Scientist: The target is 7,8-dihydroneopterin aldolase from Clostridia.

Target sequence: METIRIKGLEIFAYHGVNPEEKENGQKFILDIAMQADISRAAQTDDLNETVNYAAVRKTVNAVFTAQKYDLIERAAQVVCDAILENYPKVQSVTVELKKPEAPINAVFDYVSVEMTRSRA

Starting minibinder: MTIQEQFRALAERRGPDLVRMAAILEEAARAGATSYSSLSPEEQEELRQFRRRYFGYFRNAATMYGLEFLLR

Folding the sequences together gives this model.
């Protein structure tokens, strides 16, 4: 069981409970880790036997921006679910969804949620 | 460190856009600005662009520098 990662994926979106967040948007940052058995692909050099991270990035961007959610917990779950639904080789996915511009009167690098979903 | 100094340090980690925004807000606060007309036309345009592109940082920083008139 190996890990495929997309780290620091930036997506501009409109998630948030505040009306100003839904109107103006902000940059989010996703770290994605997928557990899959890709040992066969590593031996055969066959793209069909791995998880195509370029395709995953496109799927994630599409589902993350398809709707405006109130909670980043919900947005993270939507991303996890989409990866499991569309990439059968992925056995487990962890998403950390970071919100650097959260409307909080303090200085921080970001707030985030981290969520893991597994197949069966 | 003051919250303003903390914000400036954050801006330096993020890049030149946020450094420029912090510089404008620092000078406006130092000068006792109370309205957009206290800023040069160039600064007003730059702040409009920052508000559009970095709304969360803009809102947080305006509050930290005591320039809440920018949020109205």
């Amino acid at each position: 069981m190996e890990t495929i990662r997309i780290k620091g994926l930036e997506i501009f979106a409109y998630h948030g409970v505040n009306p100003e967040e839904k109107e103006n948007g902000q940059k989010f940052i996703l770290d994605i880790a997928m557990q899959a058995d890709i040992s066969r692909a590593a031996q055969t050099d066959d793209l069909n036997e791995t998880v195509n991270y370029a395709a995953v990035r496109k799927t994630v961007n599409a589902v993350f921006t398809a709707q405006k959610y109130d909670l980043i917990e919900r947005a993270a779950q939507v991303v996890c679910d989409a990866i499991l639904e569309n990439y059968p080789k992925v056995q487990s996915v962890t998403v950390e969804l970071k919100k650097p511009e959260a409307p909080i009167n303090a200085v921080f690098d970001y707030v985030s949620v981290e969520m893991t979903r597994s197949r069966a | 460190m003051t919250i303003q100094e903390q914000f400036r340090a954050l801006a330096e980690r993020r890049g030149p856009d946020l450094v420029r925004m912090a510089a404008i807000l620092e000078e406006a606060a130092r000068a006792g600005a109370t309205s957009y007309s206290s800023l040069s036309p160039e600064e007003q345009e730059e702040l409009r662009q920052f508000r559009r592109r970095y709304f969360g940082y803009f809102r947080n920083a305006a509050t930290m520098y005591g320039l809440e008139f920018l949020l109205r």

Colleague: All structures and binding effects here are computed predictions, not experimental measurements.

Scientist: Binder Leu10 rests against target Val107. Tell me whether the Leu10Ile candidate gains or loses predicted affinity.

Colleague: It loses a great deal, and no reliable complex emerges. Isoleucine branches nearer the backbone, which may spoil the fit.

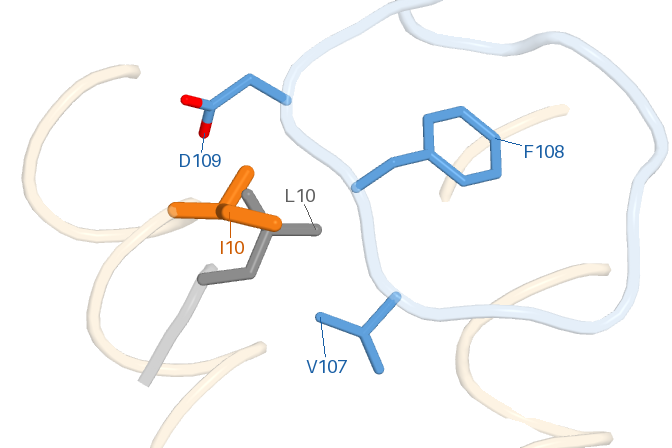
Leu10Ile near target Val107, Phe108 and Asp109, with the old side chain gray, the new one orange and the target's residues blue. Only one of the repeated predictions is pictured each time, with dashes for its possible hydrogen bonds; a bond that most other predictions lack is treated as absent in the text.

Scientist: Binder Arg13 forms a salt bridge with target Asp109. Briefly: Arg13His and predicted binding?

Colleague: Impairs it severely, leaving the binder's placement uncertain. Histidine, shorter and mostly neutral, probably cannot replace that charge pair.

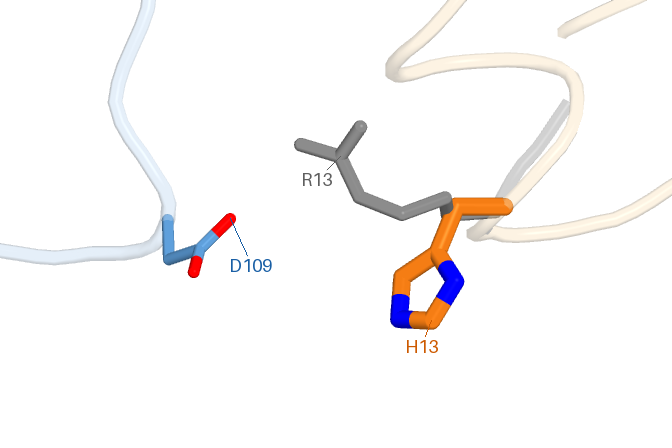
Arg13His beside target Asp109.

Scientist: Would Leu10Phe/Arg52Glu hurt the modelled grip? Leu10 touches target Val107, while binder Arg52 has no steady partner.

Colleague: Yes, badly, with no convincing arrangement. The ring may crowd the site, or the acidic target may repel glutamate; the effects aren't separable.

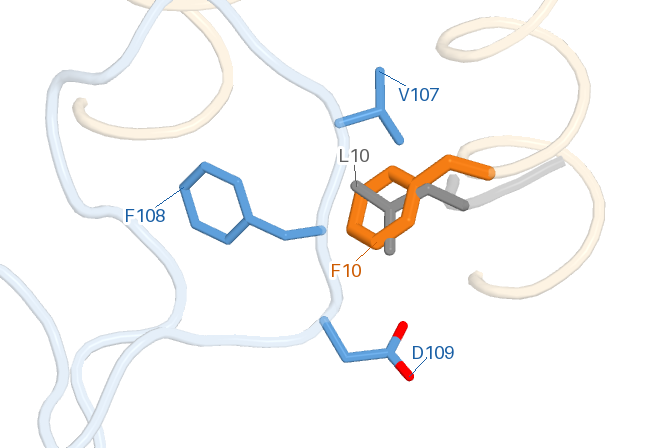
Leu10Phe near target Val107, Phe108 and Asp109.

Scientist: Binder Phe55 lies against target Glu20 and Asn24, and binder Gly56's backbone hydrogen-bonds to target Glu101. Does Phe55Pro/Gly56Tyr gain or lose predicted affinity?

Colleague: It loses heavily and finds no dependable fit. Proline could distort the fourth helix, and tyrosine may lack room.

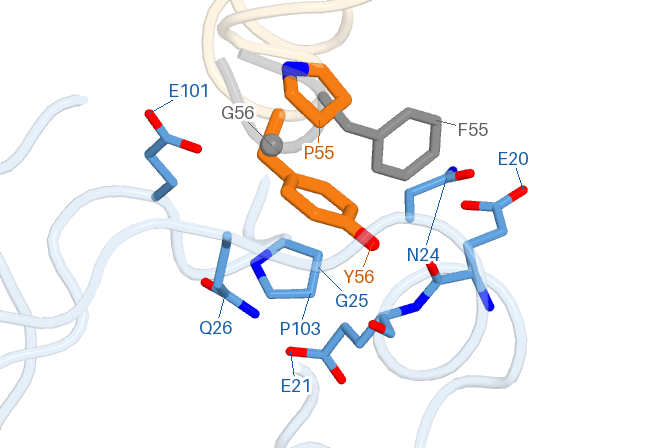
Phe55Pro/Gly56Tyr near target Glu20, Asn24, Glu101 and Pro103.

Scientist: Binder Asn60 hydrogen-bonds to target Ala102's backbone. Briefly: Phe55Pro/Asn60Arg, again replacing that ring, and predicted binding?

Colleague: Impairs it greatly, and the docking is unresolved. Proline is a shared suspect, though arginine may also be too long for that backbone bond.

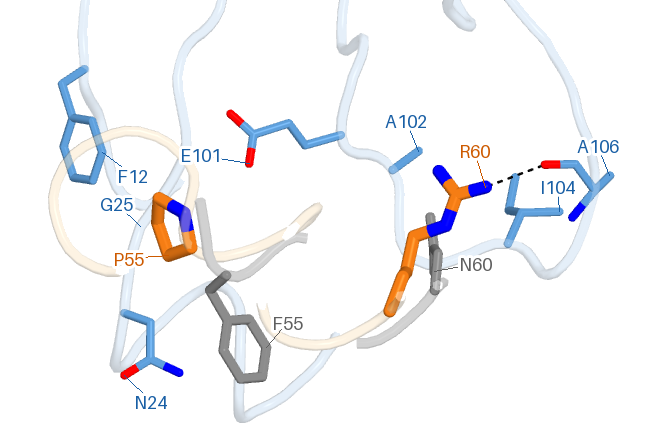
Phe55Pro/Asn60Arg near target Asn24, Glu101, Ala102 and Ile104.

Scientist: Binder Arg59 pairs with target Glu20 and touches Pro103; binder Met64 meets target Ala106 and Val107. Would Arg59Gln/Met64Phe hurt the modelled grip?

Colleague: No, it would improve it, making this the best design so far. Gln59 hydrogen-bonds to target Asn105 and Pro103's backbone, while Phe64 covers target Asn105 through Val107. Binder Arg51 takes over the Glu20 salt bridge, though binder Arg14 loses its own with target Asp109. A closer fit along the target loop may explain the gain, but neither mutation can be credited alone.

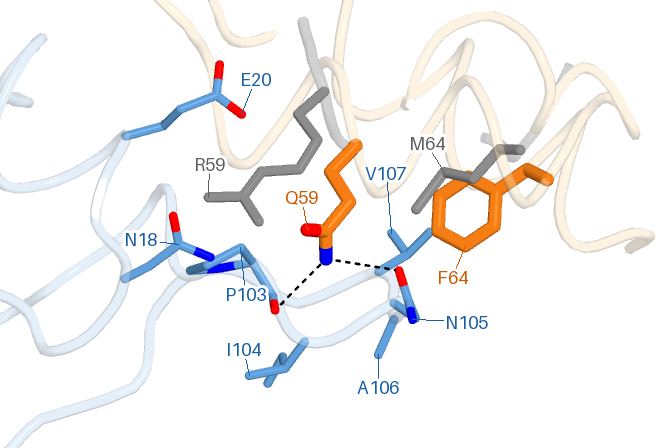
Arg59Gln/Met64Phe near target Glu20, Pro103 and Asn105 through Val107.

Scientist: In that design, Asn60 hydrogen-bonds to the backbone of target Ala102, Ile104 and Asn105, with Phe64 covering the loop alongside. Does Asn60Thr/Phe64Leu gain or lose predicted affinity?

Colleague: It loses sharply, yielding no trustworthy complex. Threonine probably cannot reproduce the amide's bonds; leucine's share is unknown.

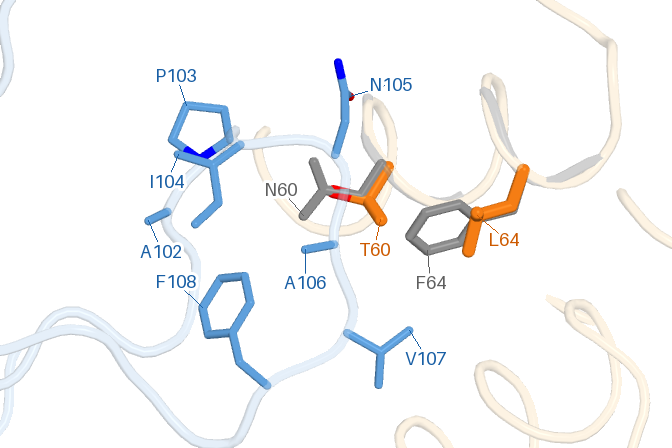
Asn60Thr/Phe64Leu laid onto the earlier design's pose, beside target Ala102 through Phe108.

Scientist: Binder Gln6 leans on target Val107. Briefly: Gln6Met and predicted binding?

Colleague: Impairs it drastically, with no settled placement. The contacts don't explain this, since methionine should suit a valine neighbor.

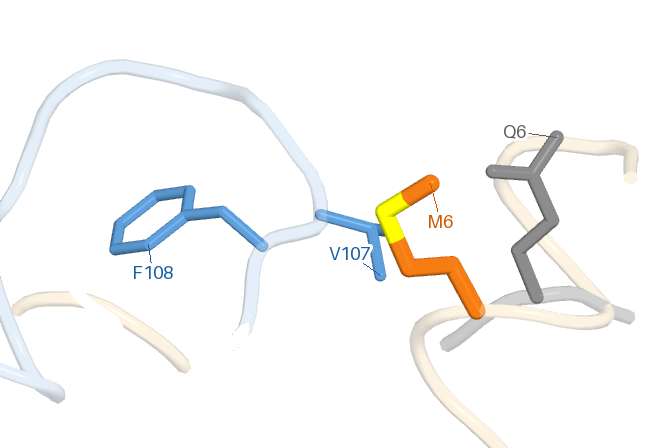
Gln6Met laid onto the earlier design's pose, near target Val107 and Phe108.

Scientist: Would Phe64Thr, replacing the ring over target Asn105 through Val107, hurt the modelled grip?

Colleague: Yes, considerably. Thr64 hydrogen-bonds to target Asn105, but binder Gln59 loses its bond there and binder Ile3 leaves target Val107. A small polar group apparently cannot make up for the lost nonpolar surface.

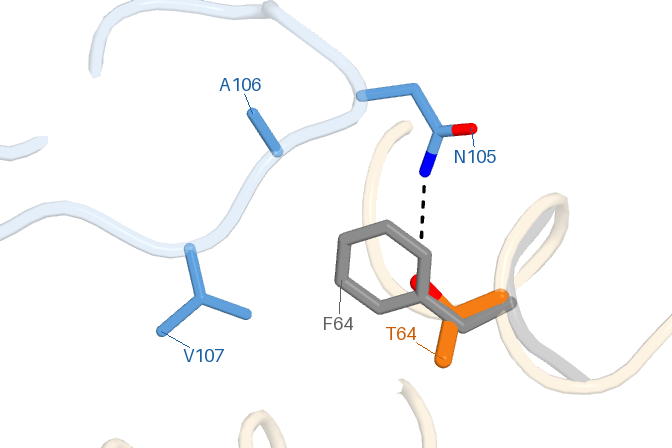
Phe64Thr beside target Asn105, Ala106 and Val107.

Scientist: Binder Arg51 pairs with target Glu20, and Arg52 grazes target Asn24. Does Arg51Gln/Arg52Leu gain or lose predicted affinity?

Colleague: It loses a lot, and the binding arrangement becomes unclear. Removing two positive charges near an acidic patch is a plausible cause.

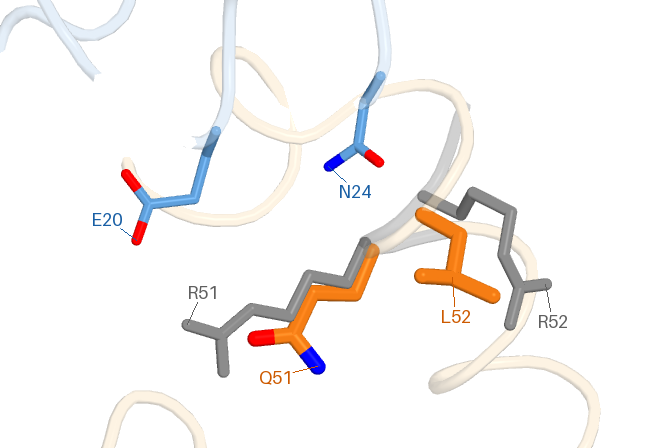
Arg51Gln/Arg52Leu near target Glu20 and Asn24.

Scientist: Binder Tyr57 sits against target Glu101. Briefly: Tyr57Leu and predicted binding?

Colleague: No real effect, so Tyr57 stays. Leucine keeps the contact and binder Tyr54 joins in, while Gln59 loses its hydrogen bonds to the target. The ring seems dispensable.

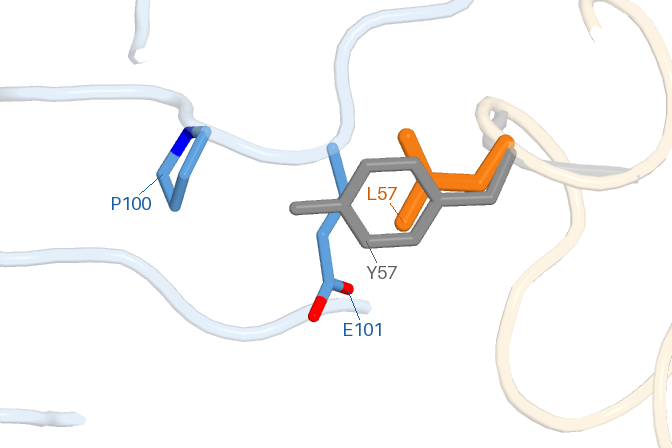
Tyr57Leu beside target Pro100 and Glu101.

Scientist: Would Phe64Ile, at that same contact with target Asn105 through Val107, hurt the modelled grip?

Colleague: No, it would improve it, giving the best design so far. Ile64 touches only target Ala106, but binder Phe7, Tyr57 and Thr63 now engage target Val107, Pro100 and Asn105, respectively. A compact hydrophobic side chain may let its neighbors settle closer.

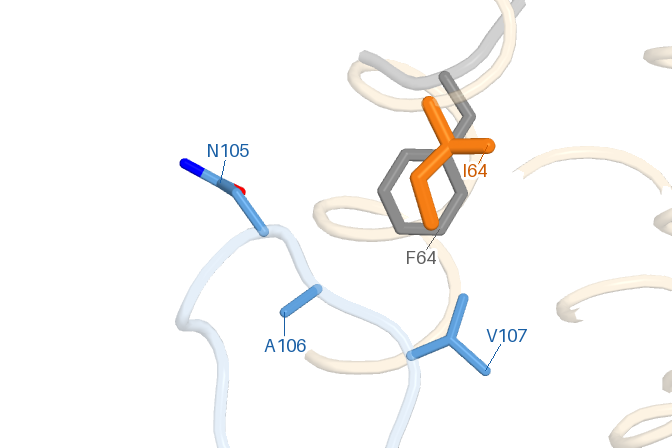
Phe64Ile beside target Asn105, Ala106 and Val107.

Scientist: Asn60 still bonds to the backbone of target Ala102, Ile104 and Asn105. Does Asn60Ile gain or lose predicted affinity?

Colleague: It loses heavily, with no credible complex. Isoleucine's side chain cannot hydrogen-bond, so this lone mutation suggests the amide is an anchor.

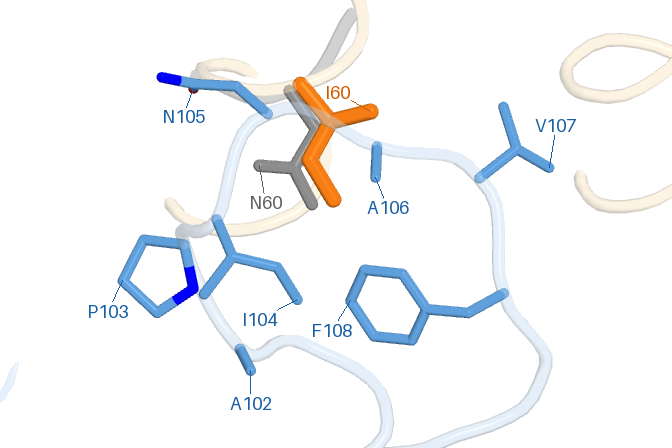
Asn60Ile laid onto the earlier design's pose, beside target Ala102 through Phe108.

Scientist: Binder Thr63 touches and hydrogen-bonds to target Asn105, while binder Arg72 has no lasting contact. Briefly: Thr63Val/Arg72Gln and predicted binding?

Colleague: Improves it, so both mutations join the best design so far. Val63 keeps the packing without the bond, and Gln72 remains unengaged. Valine resembles threonine in shape and favors helices somewhat more, which may help, but neither mutation is isolated.

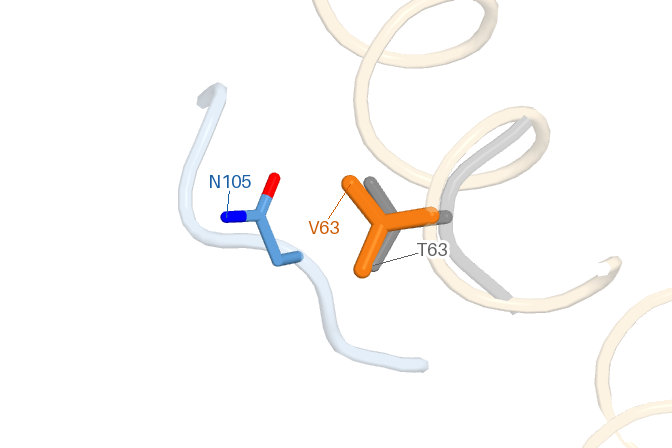
Thr63Val beside target Asn105.

Scientist: Binder Arg53 brushes target Glu101, and Ile64 contacts target Ala106. Would Arg53Leu/Ile64Gly hurt the modelled grip?

Colleague: Yes, greatly. Leu53 still only skims Glu101, Gly64 has no steady contact, and binder Ile3 and Leu10 leave target Val107. Glycine may leave a gap and loosen the helix, though the lost charge could matter too.

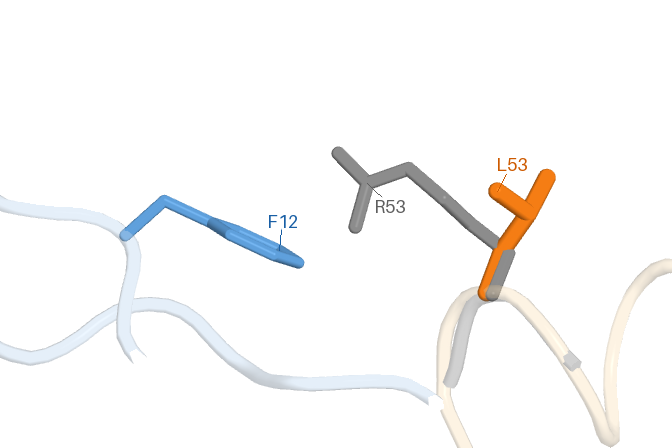
Arg53Leu with target Phe12.

Scientist: Leu10 still rests on target Val107 in the best design so far. Does Leu10Ile gain or lose predicted affinity here?

Colleague: It again loses a great deal. Ile10 only grazes target Val107 through Asp109. Binder Gln6 leaves Val107, Arg14 loses its bond to Asp109's backbone, and Ile64 shifts from target Ala106 to Val107. Leucine's particular shape probably seats the first helix.

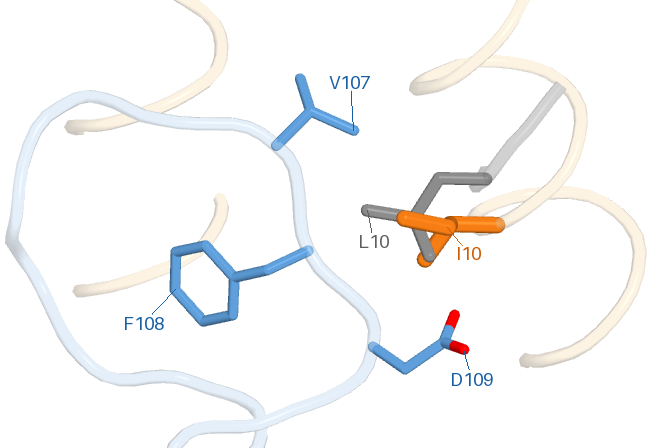
Leu10Ile near target Val107, Phe108 and Asp109.

Scientist: Which design comes out best overall?

Colleague: The one carrying Arg59Gln/Thr63Val/Met64Ile/Arg72Gln, predicted to bind far better than the start, with a confidently modelled interface.

Final sequence: MTIQEQFRALAERRGPDLVRMAAILEEAARAGATSYSSLSPEEQEELRQFRRRYFGYFQNAAVIYGLEFLLQ

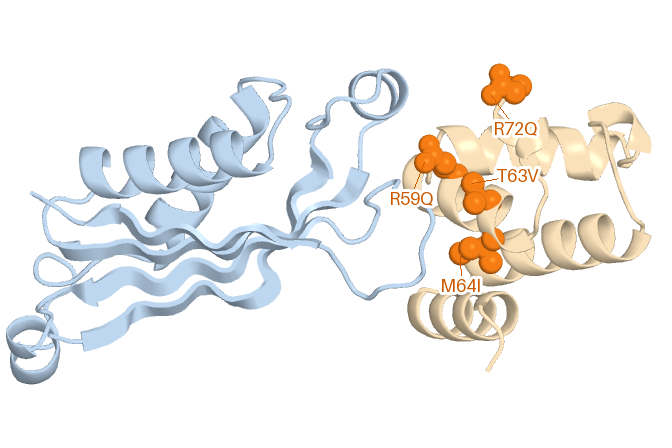
The final complex, with the target pale blue, the binder pale orange and side chains that differ from the start as orange spheres.

Scientist: What does this target want from a binder?

Colleague: The predictions favor a close fit along its loop from Pro100 to Asp109. Binder Asn60 supplies an amide for that loop's backbone, supported by Gln59. Binder Ile3, Gln6, Phe7 and Leu10 gather around target Val107, with glutamine preferred to methionine at 6 and leucine to isoleucine at 10. A compact hydrophobe at binder position 64 suits target Ala106, and valine fits at 63. Binder Arg13 and Arg51 offer positive charges to target Asp109 and Glu20, while position 57 accepts tyrosine or leucine.

The predictions argue against replacing Asn60 or Arg13, or putting threonine at 64. Proline at 55, glycine at 64 and losing the arginines at 51 to 53 also look risky, though those appear only in paired mutations.